Q: Which surface of the target, an ASCH domain-containing protein from metagenomes, does this nanobody cover?

Target: MRIIGFSKKWEKFNNVEFTTFRFPRKDRDWSADEEVQVVLKPRSKEREPLGVARIIHKETLAIRDISKYEAVLDGFANCLDMWLWLGKPKQDKLINKLTLRWLF

Starting nanobody: EVQLQASGGGLVQAGGSLRLSCAASGSFDKITRMAWYRQSPGKERELVAKSFRKRTIYADSVKGRFTISNDAAKNTVDLQMNSLKPEDTAVYYCNAIVWTLIGGRWKPRDVWGQGTQVTVSS

Predicted complex (target, then binder):
Amino acid sequence: MRIIGFSKKWEKFNNVEFTTFRFPRKDRDWSADEEVQVVLKPRSKEREPLGVARIIHKETLAIRDISKYEAVLDGFANCLDMWLWLGKPKQDKLINKLTLRWLF
Amino acid sequence: EVQLQASGGGLVQAGGSLRLSCAASGSFDKITRMAWYRQSPGKERELVAKSFRKRTIYADSVKGRFTISNDAAKNTVDLQMNSLKPEDTAVYYCNAIVWTLIGGRWKPRDVWGQGTQVTVSS
Repeated sequence: MRIIGFSKKWEKFNNVEFTTFRFPRKDRDWSADEEVQVVLKPRSKEREPLGVARIIHKETLAIRDISKYEAVLDGFANCLDMWLWLGKPKQDKLINKLTLRWLF
Repeated sequence: EVQLQASGGGLVQAGGSLRLSCAASGSFDKITRMAWYRQSPGKERELVAKSFRKRTIYADSVKGRFTISNDAAKNTVDLQMNSLKPEDTAVYYCNAIVWTLIGGRWKPRDVWGQGTQVTVSS
């Protein structure tokens, strides 16, 4: 069971389902139906396991296609804040929108 | 094999209080979604209170009067019932979701305890 890490404790974690946007991994990308351990700061002494979730949906889209609604649900005030958070990627770069559902 | 043991029922006057307790025992990897249900004669079993990931949900009829709490170290869930009314008279059942890791996959199973009678006299 792989670890999906977060750098801060987002308000979206309080929802039954929540999203995270992740660039495709070259070695082994995230898959729909995969069960993952959700961990805060997984590579630090402050690491905190938050629970186990299932990836219930995976959608690949270009950065320019991320809606304001999706950015707000992911925990950002707007698309600009999300874009800055992601490191100012080019608008045609592909990213995965992962939807997670808490198991426990 | 998992068992839930419910206790703490009894007879109480209207306006009184009772505390129900449910303890889990047996073999499981994880236990979550601990809940209390109740069933009055001639009626279907209804949700009273449910706890999941530190969230609580209460039936409208018990909000403000009942409090669910759990102790993960003891694998127990309690229901504090205050300001009891005759309409709270029922058999109370505890319920939980247990999880087992089988072949790298988490599998849920619904487990029910034996009921405990709560009777509220006017």

A: Mostly strands: the target's hydrophobic end (Trp102, Leu103, Phe104), its Leu50, and its acidic Asp33 and Glu35, plus Asn14 in a helix. Numbering is sequential along each chain, not by an antibody scheme. All structures and binding effects here are computed, and none is measured.

Q: The first design combines F52Y, R53A and R105P. What do the original residues touch?

A: The binder's Phe52, in CDR2, rests against the target's Trp102 and Leu103. Its neighbor Arg53 lies along Trp102 and hydrogen-bonds to the backbone of Leu50 and Phe104. Arg105, in CDR3, forms salt bridges with the target's Asp33 and Glu35. Predicted binding is far weaker, and no reliable complex emerges. Losing both arginines' polar contacts is a plausible cause.

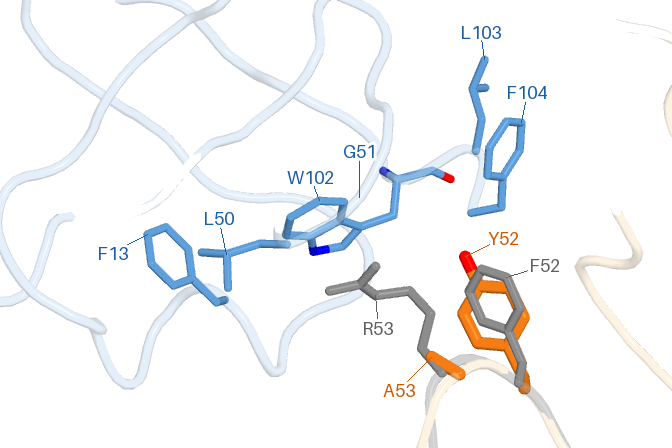
R53A and F52Y overlaid on the earlier pose near the target's Leu50 and Trp102, with old side chains gray, new ones orange and target residues blue. Only one of the repeated predictions is pictured each time, with dashes for its possible hydrogen bonds; a bond that most other predictions lack is treated as absent in the text.

Q: What about W99S, where the binder's CDR3 tryptophan covers the target's Leu103 and Phe104?

A: It is predicted to bind worse. Ser99 hydrogen-bonds to Leu103's backbone, as does the binder's Thr32, but Thr32 and Arg53 lose touch with Phe104. The new bonds apparently cannot make up for a large hydrophobic ring.

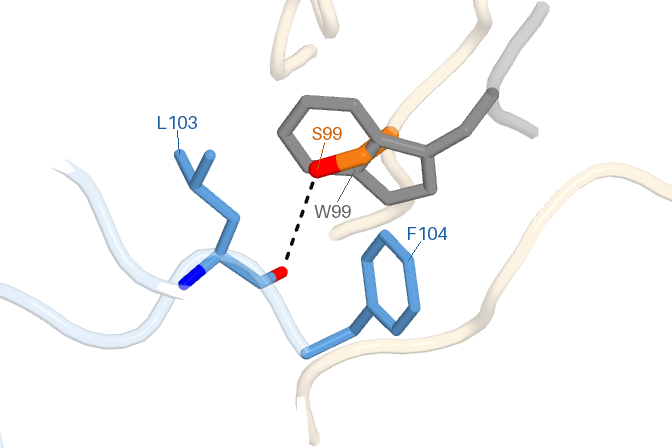
W99S beside the target's Leu103 and Phe104.

Q: And R53K, R55Q and W99T together?

A: Besides Arg53 and Trp99, this changes CDR2's Arg55, which hydrogen-bonds to the backbone of the target's Asn14. Predicted affinity is lower. Lys53 keeps the arginine's contacts, Gln55 touches Asn14 without the bond, and Thr99 bonds to Leu103's backbone while still touching Phe104. The lost bond or lost ring could be responsible.

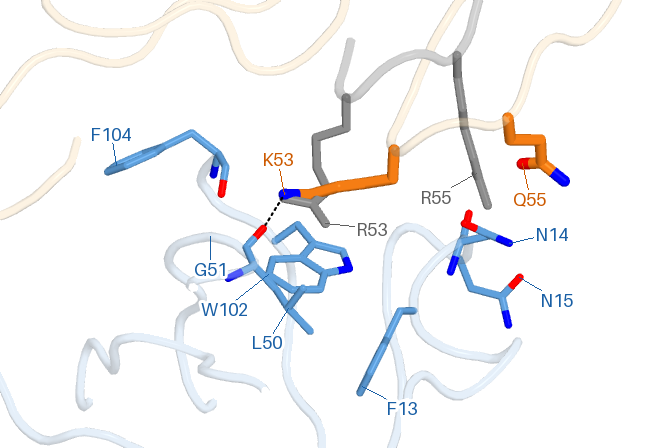
R53K and R55Q near the target's Asn14, Leu50, Trp102 and Phe104.

Q: How does R55D fare, replacing only the residue bonded to Asn14?

A: It is predicted to impair binding severely, leaving the placement uncertain. Aspartate is short, negative and unable to donate a hydrogen bond to a backbone carbonyl, which may explain this.

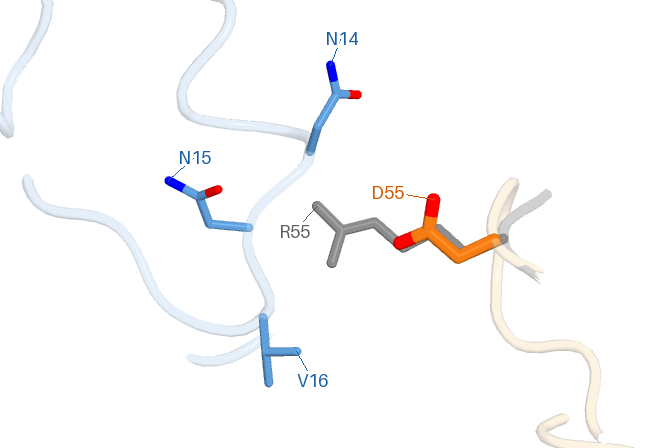
R55D near the target's Asn14, Asn15 and Val16.

Q: Next come T32S, W99I and R105N.

A: Thr32, in CDR1, touches the target's Phe104, as does Trp99, while Arg105 holds the acidic pair. The combination is predicted to be very damaging, with no dependable arrangement. It trims hydrophobic surface and removes a charge, and either could matter.

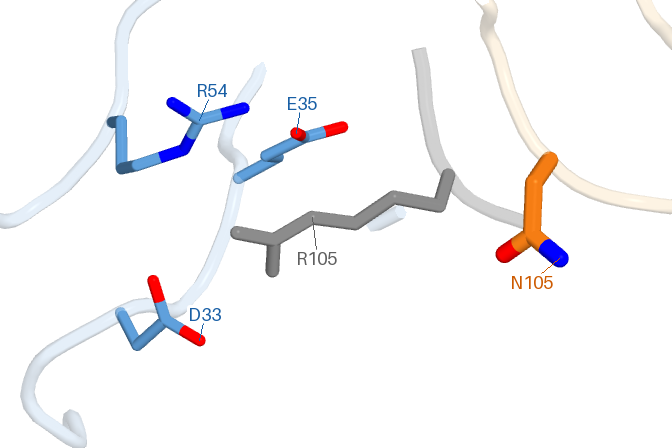
R105N overlaid on the earlier pose near the target's Asp33, Glu35 and Arg54.

Q: What happens with R53W, R105K and W106L?

A: Along with both arginines, this replaces CDR3's Trp106, which lies against the target's Glu35 and Phe104 and bonds to Glu35 through its backbone. Predicted binding is much weaker, and the model cannot settle on a complex. Keeping a positive charge at 105 is not enough here, though lysine itself cannot be blamed.

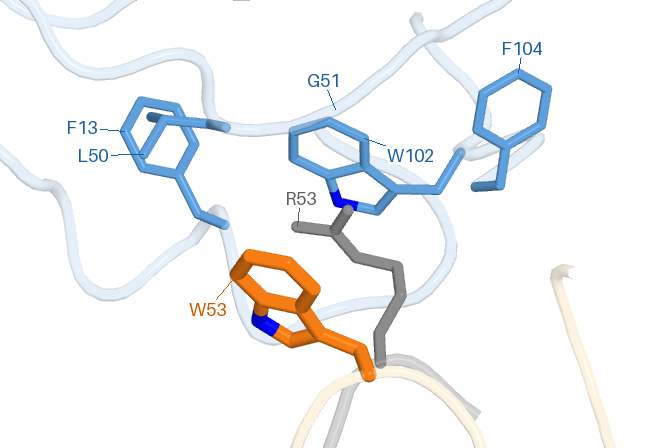
R53W overlaid on the earlier pose near the target's Leu50, Trp102 and Phe104.

Q: And K30V, R53L and R105H?

A: Lys30, in CDR1, leans on the target's Phe104, and the arginines make their polar contacts as before. This design is predicted to bind far worse, without a trustworthy placement. Leucine's side chain cannot hydrogen-bond, and histidine is mostly uncharged, so both arginine sites probably suffer.

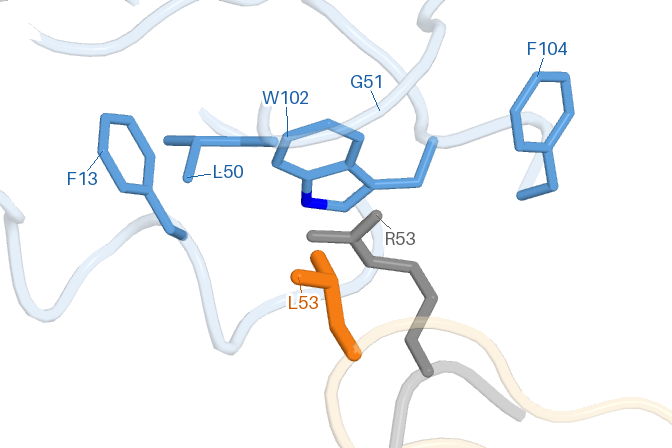
R53L near the target's Leu50, Trp102 and Phe104.

Q: R33E reverses a charge in CDR1. What does the binder's Arg33 touch?

A: Nothing on the target consistently. Predicted affinity is higher, and this design becomes the current lead, so Glu33 carries forward. It has no lasting target contact either, leaving the gain unexplained by contacts.

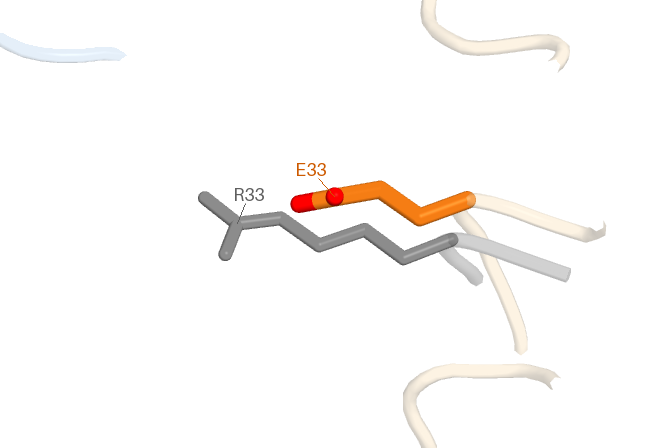
R33E, with no target residue close enough to draw.

Q: What does R105S do on its own?

A: Besides its salt bridges, Arg105 bonds to the backbone of the target's Asp33 and sits near its like-charged Arg54. Predicted binding is far weaker than the current lead's, with no credible complex. Serine lacks both reach and charge, suggesting the acidic pair outweighs any repulsion from Arg54.

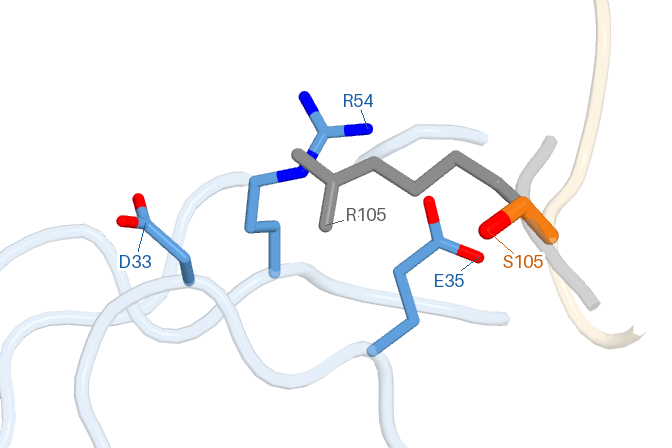
R105S near the target's Asp33, Glu35 and Arg54.

Q: And R53I alone, at the residue reaching the Leu50 and Phe104 backbone?

A: It is predicted to be highly damaging, and the binder's position becomes uncertain. Isoleucine is hydrophobic enough for Trp102, but its side chain cannot supply the hydrogen bonds, which is the likely problem.

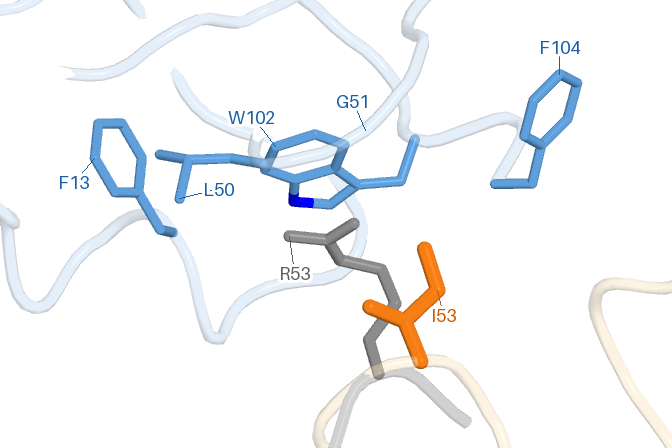
R53I near the target's Leu50, Trp102 and Phe104.

Q: How does R105Y compare, with a ring replacing the arginine at Asp33 and Glu35?

A: Predicted affinity is much lower. Tyr105 finds no stable partner and the binder shifts: its Lys30 leaves the target's Phe104 for Glu48 and Pro49, while Thr32 and Arg53 also lose Phe104. The salt bridges seem to help position the whole interface.

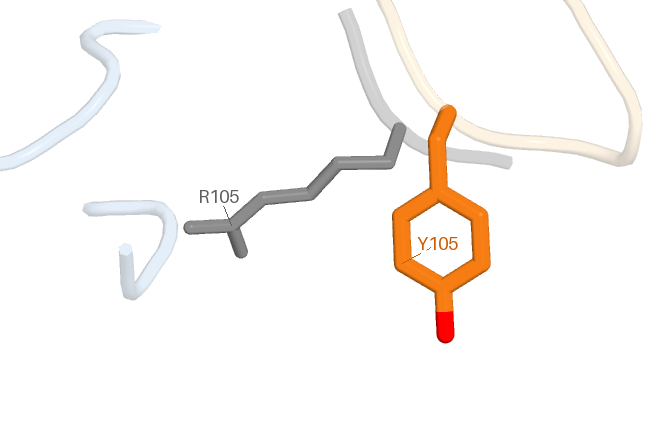
R105Y, with the earlier binder overlaid on this pose and no target residue close enough to draw.

Q: And R105Q, offering a neutral amide at that same acidic pair?

A: It is predicted to bind far worse. The nanobody sits differently, and Gln105 holds no consistent contact. Hydrogen-bonding ability without charge appears insufficient.

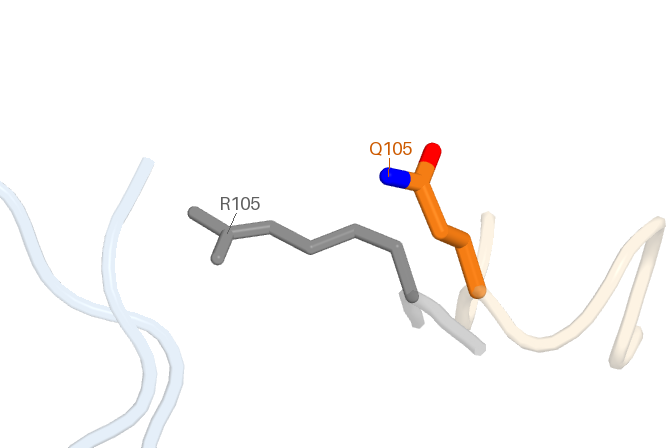
R105Q, with the earlier binder overlaid on this pose and no target residue close enough to draw.

Q: What about R53Q, R105M and W106Y?

A: In the current lead both arginines keep their bonds, and Trp106 touches the target's Glu35, Leu103 and Phe104. Predicted binding is much weaker, in a different orientation. Gln53 only grazes Trp102 and Leu103, Met105 meets Ile3 and Gln37, and Tyr106 lies against Gly51, Val52 and Phe104, its backbone bonded to Gln37. These contacts seem poor substitutes for the originals.

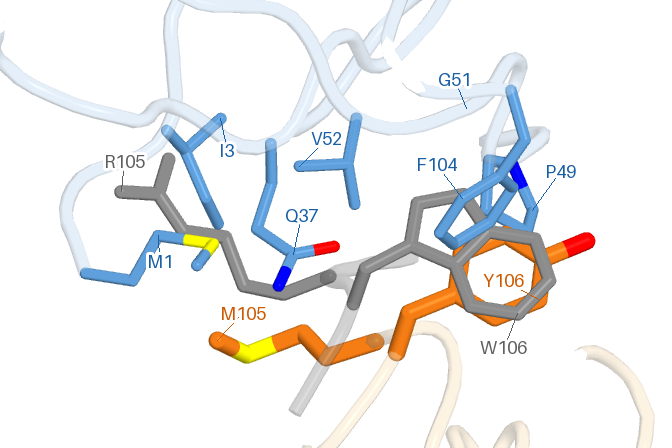
W106Y and R105M near the target's Ile3, Gln37, Val52 and Phe104, with the earlier binder overlaid on this pose.

Q: Now consider F52L, R55K and R105Y.

A: Here Phe52 rests on the target's Trp102, Arg55 just brushes Asn14, Asn15 and Val16, and Arg105 bridges the acids. The set is predicted to impair binding greatly and yields no reliable structure. R105Y has a large effect alone, so this says little about the other replacements.

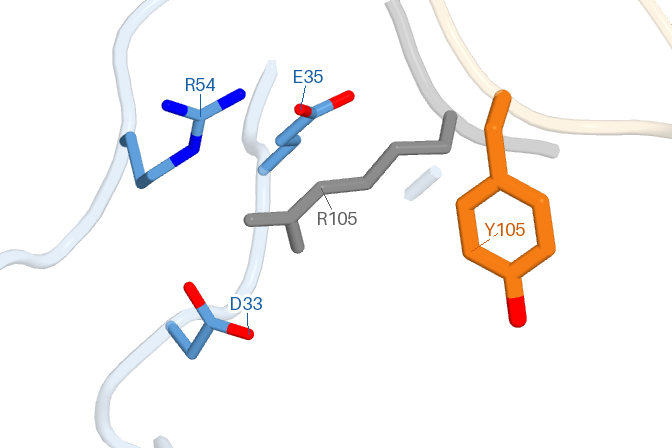
R105Y overlaid on the earlier pose near the target's Asp33, Glu35 and Arg54.

Q: What do W99F, T100R and D110N do in CDR3?

A: Trp99 covers the target's Leu103 and Phe104, while Thr100 and Asp110 have no persistent contact. The combination is predicted to improve binding and becomes the current lead, with all three carried forward. Phe99 keeps both hydrophobic contacts, and Arg100 and Asn110 remain unengaged. A smaller ring may fit well, but the binder also grows more positive, so no single replacement earns the credit.

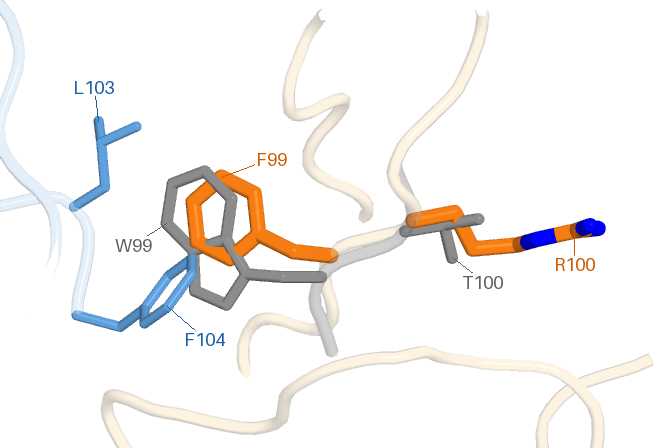
W99F and T100R near the target's Leu103 and Phe104.

Q: And G104K, where a CDR3 glycine just skims the target's Glu35?

A: Predicted affinity is far lower. Lys104 forms no lasting contact despite the nearby acid, and the binder's Lys54 no longer sits near the target's Lys9. Contacts do not explain the drop; perhaps glycine allows a loop shape that positions Arg105 and Trp106.

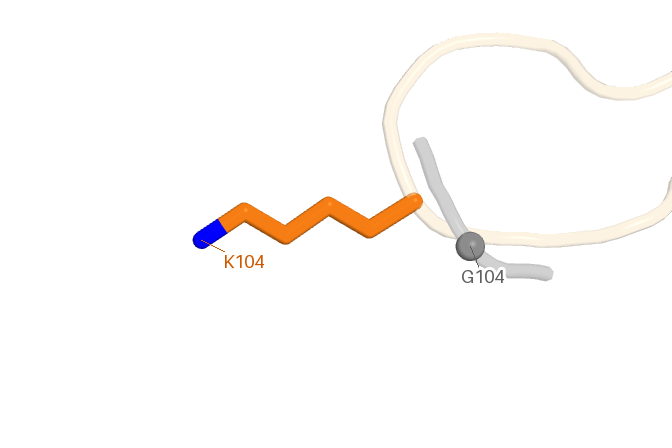
G104K, with the earlier binder overlaid on this pose and no target residue close enough to draw.

Q: How about K30F, R55N and W106L?

A: Lys30 touches the target's Phe104, Arg55 bonds to Asn14's backbone, and Trp106 spans Glu35, Leu103 and Phe104. The design is predicted to bind much worse, with its placement unresolved. Shorter side chains at 55 and 106 may fall short of their partners, though the effects cannot be separated.

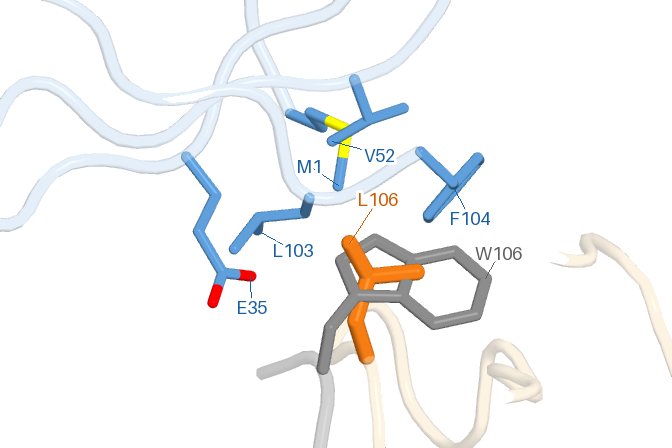
W106L near the target's Glu35, Leu103 and Phe104.

Q: What does V98A do, at a CDR3 valine with no regular target contact?

A: It is predicted to be tolerated, binding about as well, and the current lead stays. Ala98 is equally unengaged, which probably explains the indifference.

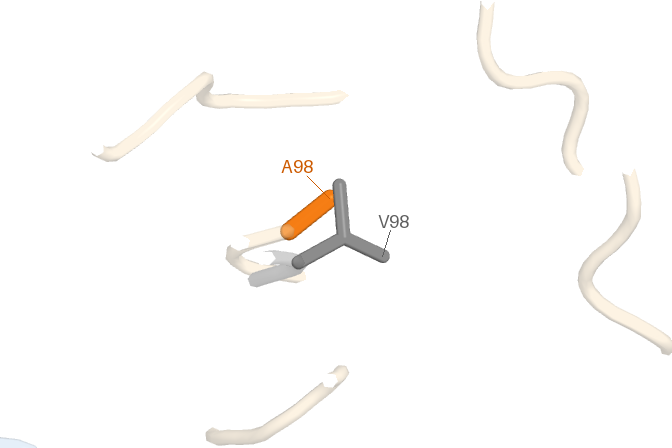
V98A, with no target residue close enough to draw.

Q: And I57E, at a CDR2 isoleucine with no consistent target partner?

A: Predicted binding is about unchanged, so the replacement is not kept. Glu57 stays unengaged, while Arg55 loses its bond to the target's Asn14, suggesting that this bond alone is dispensable.

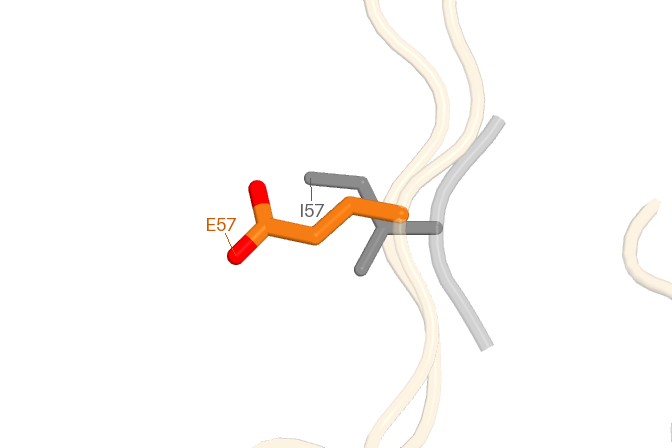
I57E, with no target residue close enough to draw.

Q: Which design comes out best overall?

A: The one carrying R33E, W99F, T100R and D110N. It is predicted to bind better than the start, with moderate confidence in its interface.

Final nanobody: EVQLQASGGGLVQAGGSLRLSCAASGSFDKITEMAWYRQSPGKERELVAKSFRKRTIYADSVKGRFTISNDAAKNTVDLQMNSLKPEDTAVYYCNAIVFRLIGGRWKPRNVWGQGTQVTVSS

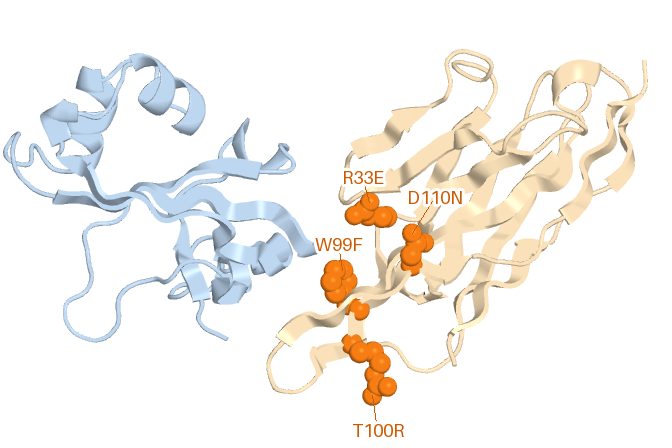
The whole final complex, with the target pale blue, the binder pale orange and side chains that differ from the start as orange spheres.

Q: What does this target want from a binder?

A: The predictions favor arginine at binder position 105, against the target's Asp33 and Glu35, and a long, positive hydrogen-bond donor at 53, reaching the Leu50 and Phe104 backbone. Lysine reproduces the contacts at 53, but only in a design with lower predicted affinity.

They also favor hydrophobic cover for the target's Trp102, Leu103 and Phe104, with an aromatic ring at 99. Phe52, Trp106, Lys30 and Thr32 add to that cover, though none is tested alone. Glu33 is favored for reasons the contacts do not reveal, and positions 57 and 98 accept the replacements tried.

The predictions argue against uncharged residues at 105, isoleucine at 53, aspartate at 55, small polar residues at 99, and lysine in place of the binder's Gly104.